# An antibody against a cupin surface

The antibody Fv studied here covers several β-strands and adjoining loops of a cupin type-2 domain-containing protein from *Halothiobacillus diazotrophicus*. This surface mixes nonpolar, polar and charged side chains. All structures and binding outcomes here are predictions, with no measurements behind them.

Target: MPDRQSYLNHRMEAETIDHGNGIIERCLMVPERHAITHCRLTELVIEPDRIANWPEGATDSERIWHVIDGAGLMTRDTDQFAIVPGDVIHIARGIAHQVHSRGQRPLQLLCVTCPTGDQPAAPSASSPN

Starting antibody: VH: EVKLLESGPGLVAPSESLSITCTISGFSVTGAIISWIRQPPGKGLEWLGVIIGEDQKFFNSLFKSRLSITRDNSKSQVFLEMDSLQTDDTAMYYCAKEDEETYALYWGQGTSVTVSS VL: EIVMTQSPKFMSTSIGDRVNITCKATQNVRNLLTWYQQKPGQSPQALIFLADKRDTGVPARFTGSGSGTDFTLTINNVKSEDLADYFCLQFSYVQQTFGSGTKLEIK

Structure prediction before any mutation:
């Protein structure tokens, strides 16, 4: 019987990586522990007034952030903008990015990290678009 | 209860500097987002800048070279400094706190600054 | 810089009327827009946050709508206490900008 924990997890039960400086990451669905094969799904939690910084970006991956709770001020390359719950941000590979958790609640991000090849993945054919 | 109270010099001579203090109560200044805004007489509002967290500050590009924003967490105070004042810098000056849920600004009462020789 | 253009600049209306005030942005600001009311001699006070949500204590006759670049504040059943200046603020970008303002007068 397949282990249910390979395809079902809960954020409060997820393996947690403490990056220091008030930044933690929960491994929601990751290839090392779950049935997912190409992408990583993590939750990034940044304590109030803390800054998470990727000055060189992700070398071989692209990211999507979905803001679940809290607020931030984001720098993506040279563009600076506010992020609030419901925002979705794409970060191409190698793009420097930074986020400042603003306010007095933690910034909670759902983070999808997918490897990139030499060419963009073709859109999946789905109905309806 | 959130309160912000601005205090400044009232009258400033041209070419001199302005210093305004925003005194805060009812919330922690640590981690708060505090903006400075001014309103020239009979005119609209001009956003001057913001202090976010410990070190991040952003300024209106038109005023950036003349502005400084600092804070003192132990005194619950935020400070606006502006250099090289001219008569068109005459305005009501406000500090404001951004709400965590609504992102709306809660404004102080303002302090009037007149630049005149 | 994002320019926020309000219309009308001035409006004279009667008690009981319906008033629309618009704010147009030069770039998409999502719904990150707040409407403020400034009564004579007072500091601004928030009316509508996130484009369409009333702040605590704001009467139901105030409503906000729009997203992206076009926003409207509607005042239904105008009352004498609505004599004020009204303006929007976008905070989608690090440099925030206020709208040009609308002065509402009551006949």
């Amino acid at each position: 019987m397949p282990d249910r924990q390979s395809y079902l997890n809960h954020r409060m039960e997820a393996e947690t990586i403490d990056h220091g400086n008030g930044i933690i990451e929960r491994c929601l669905m990751v290839p090392e522990r779950h049935a997912i094969t190409h992408c990583r799904l993590t939750e990034l939690v940044i304590e109030p007034d803390r800054i998470a910084n990727w000055p060189e970006g992700a070398t071989d991956s692209e990211r999507i952030w979905h803001v679940i709770d809290g607020a931030g001020l984001m720098t993506r390359d040279t563009d600076q903008f506010a992020i609030v719950p419901g925002d979705v941000i794409h970060i191409a590979r190698g793009i420097a990015h930074q986020v400042h958790s603003r306010g007095q609640r933690p910034l909670q991000l759902l983070c999808v990290t997918c490897p990139t090849g030499d060419q963009p993945a073709a859109p999946s054919a789905s109905s309806p678009n | 209860e959130v309160k912000l109270l601005e205090s400044g010099p009232g009258l400033v001579a041209p070419s001199e500097s302005l210093s305004i203090t925003c005194t805060i109560s009812g919330f922690s200044v640590t981690g708060a987002i505090i903006s400075w805004i001014r309103q020239p007489p009979g005119k609209g509002l001009e956003w001057l800048g913001v202090i976010i967290g410990e070190d991040q500050k952003f300024f209106n590009s038109l005023f950036k070279s003349r502005l400084s924003i600092t804070r003192d967490n132990s005194k619950s105070q935020v400070f606006l400094e502006m250099d090289s004042l001219q008569t068109d810098d005459t305005a009501m000056y406000y500090c404001a706190k951004e709400d965590e849920e609504t992102y709306a600004l809660y404004w102080g009462q303002g302090t009037s600054v007149t630049v005149s020789s | 810089e994002i320019v926020m253009t309000q219309s009308p600049k001035f409006m004279s209306t009667s008690i009981g009327d319906r008033v629309n005030i618009t704010c147009k942005a030069t770039q998409n600001v999502r719904n990150l827009l707040t409407w403020y009311q400034q009564k004579p001699g007072q500091s601004p006070q928030a009316l509508i946050f996130l484009a369409d949500k009333r702040d605590t204590g704001v009467p139901a006759r105030f409503t906000g709508s729009g997203s992206g670049t076009d926003f409207t504040l509607t005042i239904n059943n105008v009352k004498s206490e609505d004599l004020a200046d009204y303006f929007c603020l976008q905070f989608s970008y690090v440099q925030q900008t206020f709208g040009s303002g609308t002065k509402l007068e009551i006949k």

Numbering is sequential along each chain. Antibody residues are marked heavy or light, and all others belong to the target. Each round is compared with the parent sequence, the best design so far, and only improvements are carried forward.

## Contacts with the target's loops and strands

What happens when heavy G31A, heavy E54D and light V94I are combined? The original residues respectively graze G103, make a backbone hydrogen bond to the similarly acidic D49, and rest on Q80.

The combination underperforms in silico. Light I94 keeps its contact and heavy A31 brushes G103 and Q104, but heavy D54 loses the hydrogen bond. That loss may matter, though no mutation is isolated.

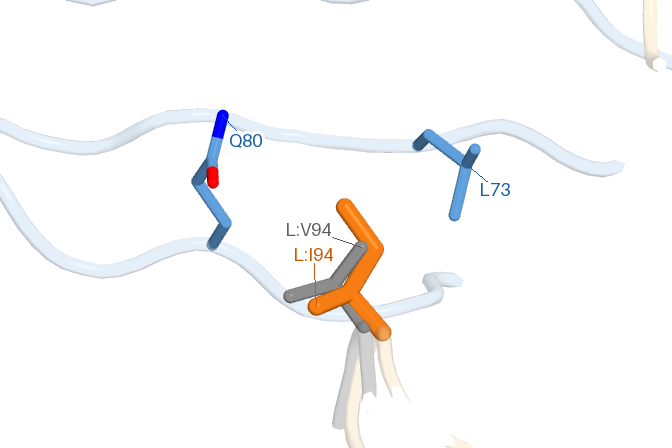
Light V94I beside L73 and Q80, with the old side chain gray, the new one orange and target residues blue. In every panel, a dashed line is a polar contact in that particular model; the text counts only contacts that most of the models share.

How do heavy G31Y, heavy E100Y and light F91Y fare? Heavy G31 grazes G103, heavy E100 lies against G103 and Q104 and hydrogen-bonds to the latter's backbone, and light F91 skims A82 and R102.

This variant is predicted to bind far more weakly, and no reliable complex emerges. Added bulk is one possible cause.

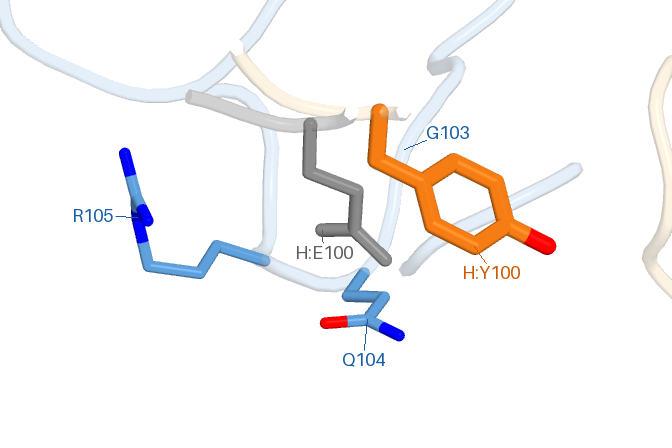
Heavy E100Y with G103, Q104 and R105.

Heavy Y103 rests on A71 and V84. What does heavy Y103D do?

It is expected to hurt greatly, leaving the binding geometry uncertain. A short, charged aspartate probably cannot replace a ring against these nonpolar side chains.

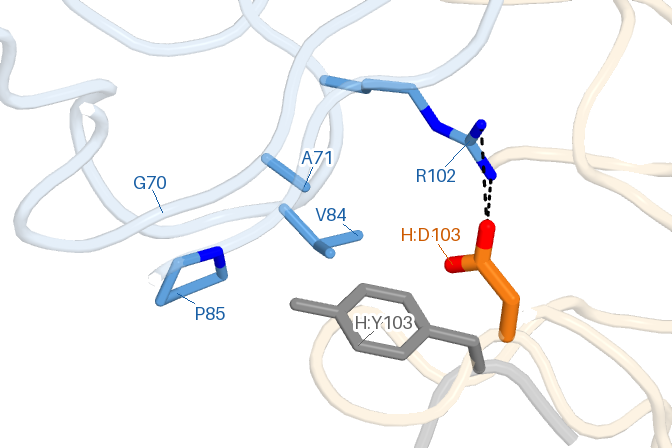
Heavy Y103D near A71, V84 and R102.

What follows from heavy E100G, which removes the side chain lying along G103 and Q104?

It is predicted to be harmless. Glycine only grazes G103, while heavy E54 loses both its bond to D49 and the close approach of their like charges, and heavy Y103 leaves V84. The glutamate apparently offers little net benefit.

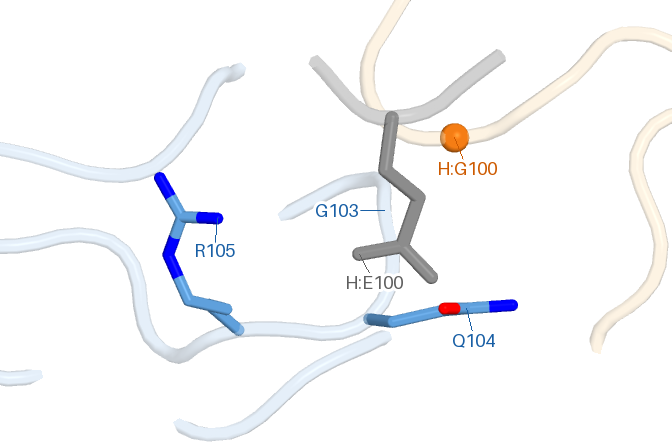
Heavy E100G beside G103, Q104 and R105.

## Around target H100 and R102

Heavy G53 lightly touches D49 and H100. How does heavy G53N compare?

It is inferior by the score and cannot be placed reliably. Asparagine may be too large for this spot in CDR-H2.

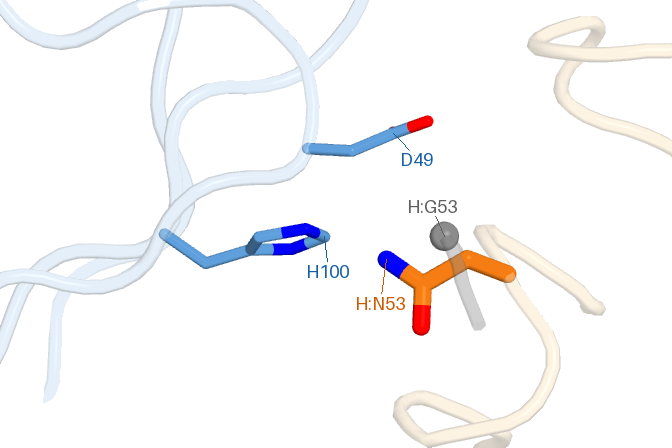
Heavy G53N with D49 and H100.

What about heavy Q56N, which shortens an amide side chain that leans on H100 and hydrogen-bonds to it?

Predicted binding is about the same. Asparagine preserves both interactions, suggesting that either length reaches the histidine.

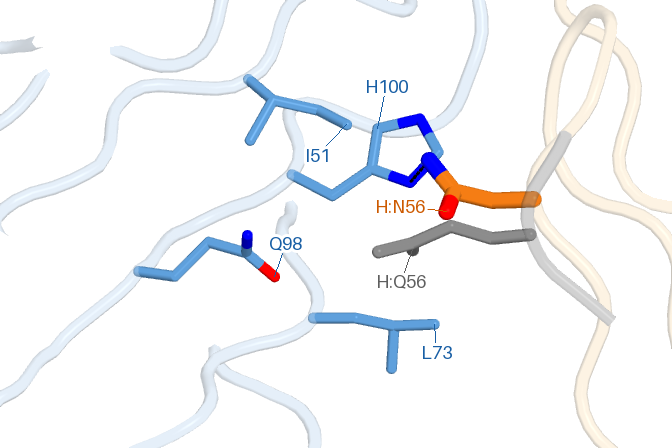
Heavy Q56N among I51, L73, Q98 and H100.

Heavy I33 sits against R102. What is the effect of heavy I33R?

It is predicted to be very harmful, with no dependable binding arrangement. A likely reason is repulsion between the arginines.

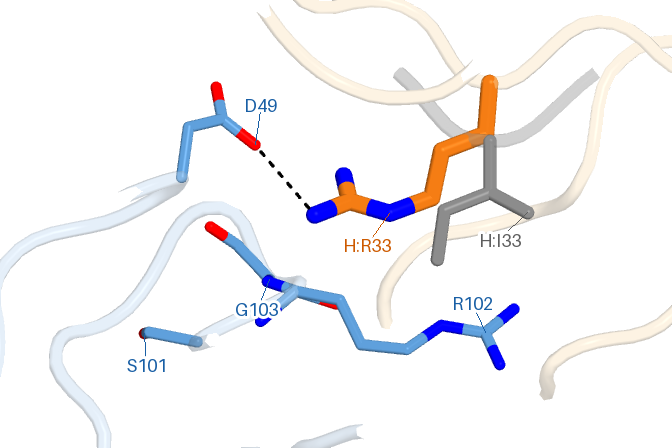
Heavy I33R near D49, R102 and G103.

How do heavy G53K, heavy F58L and light L32I perform together? The glycine skims D49 and H100, the phenylalanine covers L73 and Q80, and the leucine meets V84.

They underperform badly in silico. Without a trustworthy structure, crowding by lysine cannot be distinguished from lost packing at the other sites.

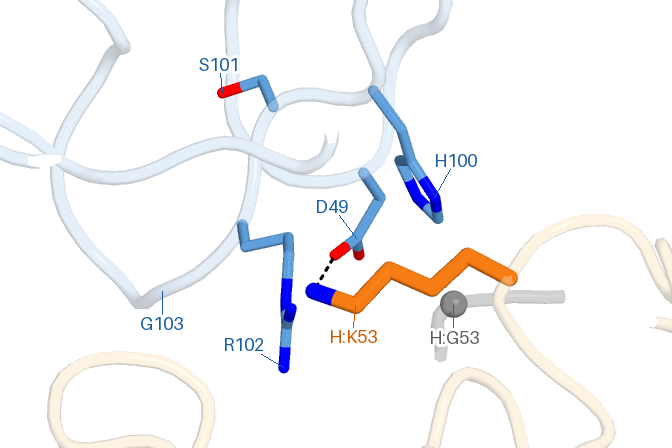
Heavy G53K near D49, H100 and R102.

## The loop bearing target Q104

Heavy S28 only brushes Q104. What does heavy S28A change?

The design performs about equally in silico. Heavy A28 and heavy T30 gain backbone hydrogen bonds to Q104, so extra bonds need not mean a better design.

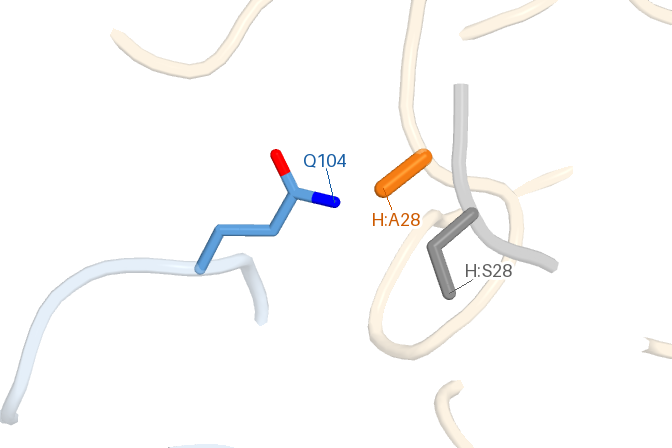
Heavy S28A beside Q104.

What happens when heavy E100K reverses the charge lying against G103 and Q104?

The variant is predicted to bind more tightly and becomes the parent sequence. Lysine retains the packing, bonds backbone to backbone with Q104 and forms a salt bridge with D49. Heavy E54 no longer bonds to D49 or holds a like charge near it, so better charge matching is a plausible explanation. Elsewhere, heavy Q56 trades packing on H100 for a hydrogen bond to Q98, and light Y93 settles against F81.

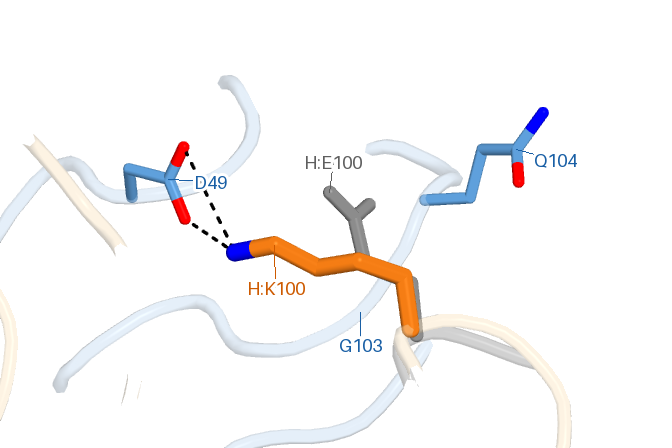
Heavy E100K with D49, G103 and Q104, the old binder overlaid on the new pose.

## The stretch from target Q80 to V84

Light V94 now contacts L73 and Q80 and pairs with the Q80 backbone. What does light V94I do alone?

It is predicted to be harmless, and the same contacts persist. This hints that the heavy mutations caused the first round's decline, although the parent sequence differs.

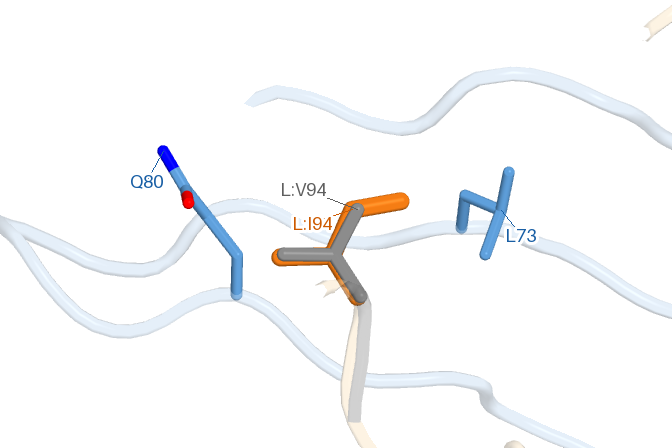
Light V94I with L73 and Q80.

Light L32 rests against V84. How does light L32E fare?

Binding is predicted to be much weaker, and the complex becomes uncertain. Burying a carboxylate against valine probably costs hydration without supplying a polar partner.

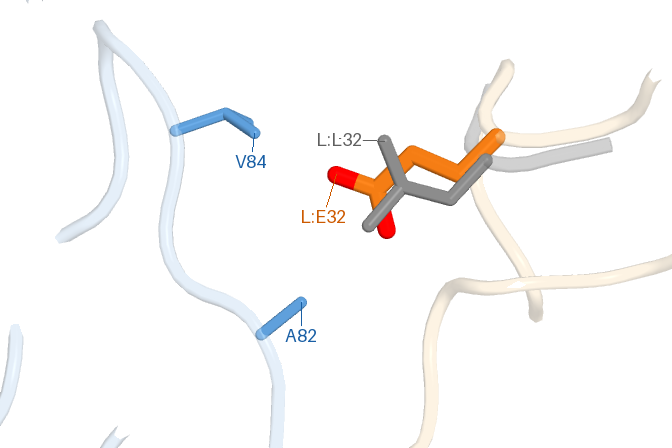
Light L32E beside A82 and V84.

What comes of heavy K100W with light S92H? The lysine engages D49, G103 and Q104, while the serine's backbone bonds to that of A82.

The pair is far inferior by the score and yields no credible pose. Either larger residue might crowd a backbone pairing, and tryptophan also removes the positive charge.

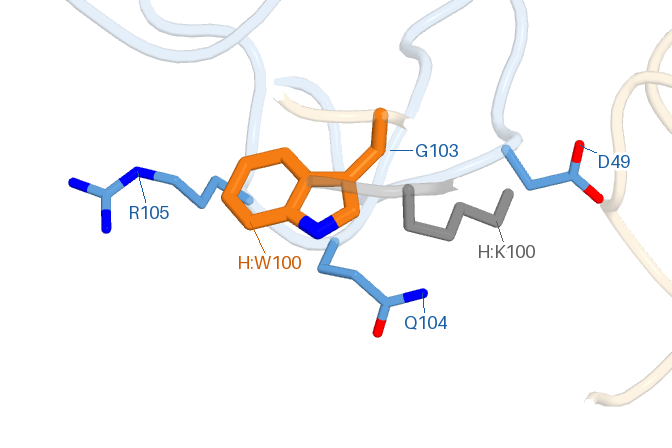
Heavy K100W near D49, G103 and Q104.

## CDR-H1, CDR-H2 and the light-chain loops

Heavy I33 now only grazes R102, and heavy G53 skims H100. What do heavy I33W and heavy G53S bring?

Together they outperform the parent sequence in silico, and both are kept. Tryptophan spans L73, H100 and R102, whereas serine makes no lasting target contact. Heavy Q56 regains its packing against H100, and heavy Y103 reaches R102. The broad indole ring may fill this surface better, but its contribution is not isolated.

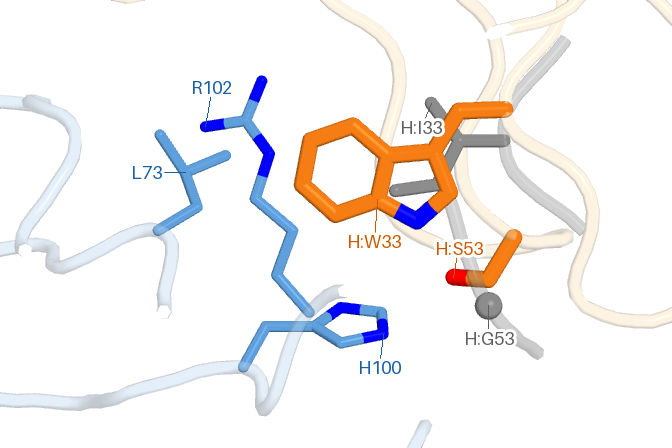
Heavy I33W and heavy G53S with L73, H100 and R102.

Heavy I52 lies on H100 and light L32 on V84. How do heavy I52S and light L32M compare?

The pair is expected to hurt. Both contacts survive, heavy S52 hydrogen-bonds to H100, heavy S53 bonds to D49, and heavy E54 meets I51. Heavy Q56 does lose its bond to H100, but the contacts do not clearly explain the decline.

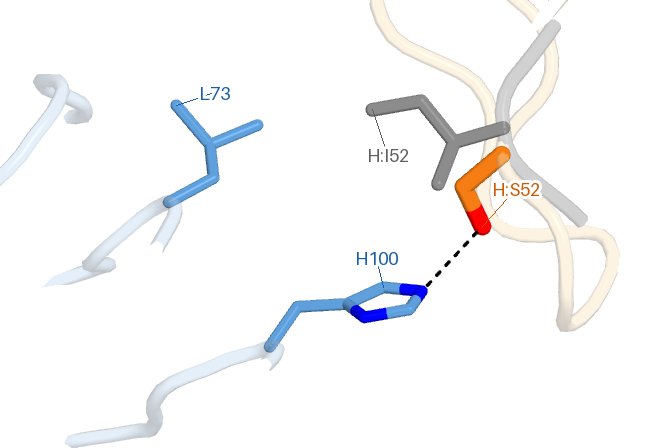
Heavy I52S beside L73 and H100.

What results from heavy G31Y, heavy W33D and light S92I? The glycine brushes D49, the tryptophan covers L73, H100 and R102, and the serine pairs with the A82 backbone.

The set is predicted to be very harmful, and its placement is unresolved. Losing the indole may outweigh any attraction between aspartate and R102, though bulk at the other sites could also contribute.

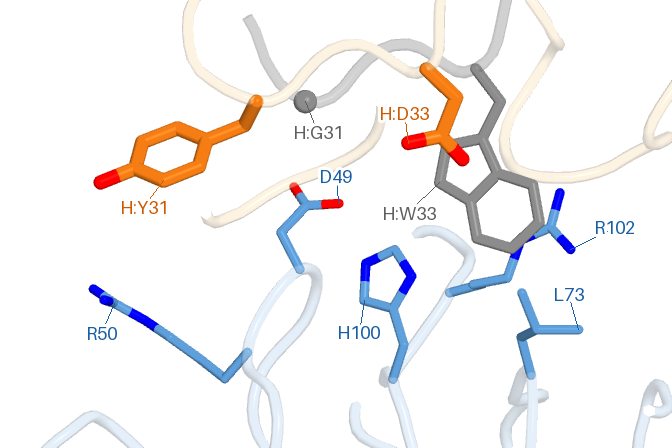
Heavy W33D and heavy G31Y near D49, L73, H100 and R102.

How do light N31Y, light S92A and light Y93R perform? The original residues respectively graze V84, pair with the A82 backbone and rest on F81.

This design is superior by the score, and all three mutations are retained. Light Y31 lies against V84 and hydrogen-bonds to the P85 backbone. Light A92 keeps the backbone pairing, which needs no serine hydroxyl, and light R93 exchanges the F81 contact for a salt bridge with D79. Added packing and charge pairing may both contribute.

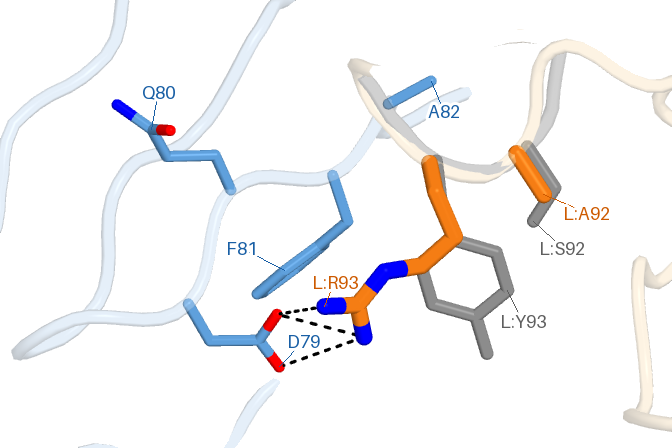
Light Y93R and light S92A along D79, Q80, F81 and A82.

## The whole interface

The best design carries heavy I33W, G53S and E100K together with light N31Y, S92A and Y93R. It is predicted to bind far more tightly than the starting antibody, through a confidently modelled interface.

Final antibody: VH: EVKLLESGPGLVAPSESLSITCTISGFSVTGAWISWIRQPPGKGLEWLGVIISEDQKFFNSLFKSRLSITRDNSKSQVFLEMDSLQTDDTAMYYCAKEDKETYALYWGQGTSVTVSS VL: EIVMTQSPKFMSTSIGDRVNITCKATQNVRYLLTWYQQKPGQSPQALIFLADKRDTGVPARFTGSGSGTDFTLTINNVKSEDLADYFCLQFARVQQTFGSGTKLEIK

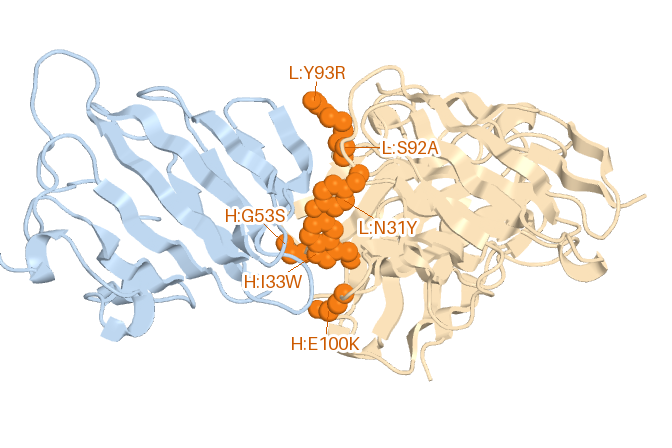
The final complex, with the target pale blue, the antibody pale orange and side chains that differ from the start as orange spheres.

On the heavy chain, the predictions favor aromatics around R102: heavy W33, which also meets L73, and heavy Y103, which also meets A71. Heavy E98, never varied, supplies a salt bridge to R102, and heavy F58 covers L73 and Q80. Either amide at heavy 56 suits H100. Lysine is preferred at heavy 100, along G103 and Q104, although its D49 salt bridge is absent from the final model.

On the light chain, they favor packing against V84 from light Y31 and light L32, with arginines at light 30 and light 93 facing D87 and D79. A small residue at light 92 and valine or isoleucine at light 94 maintain backbone bonds to A82 and Q80.

The predictions disfavor acidic residues at heavy 103 and light 32, arginine at heavy 33, and asparagine at heavy 53. Bulky replacements at heavy 31 and light 92, and aromatics at heavy 100, also look risky, though they appear only in combination with other mutations.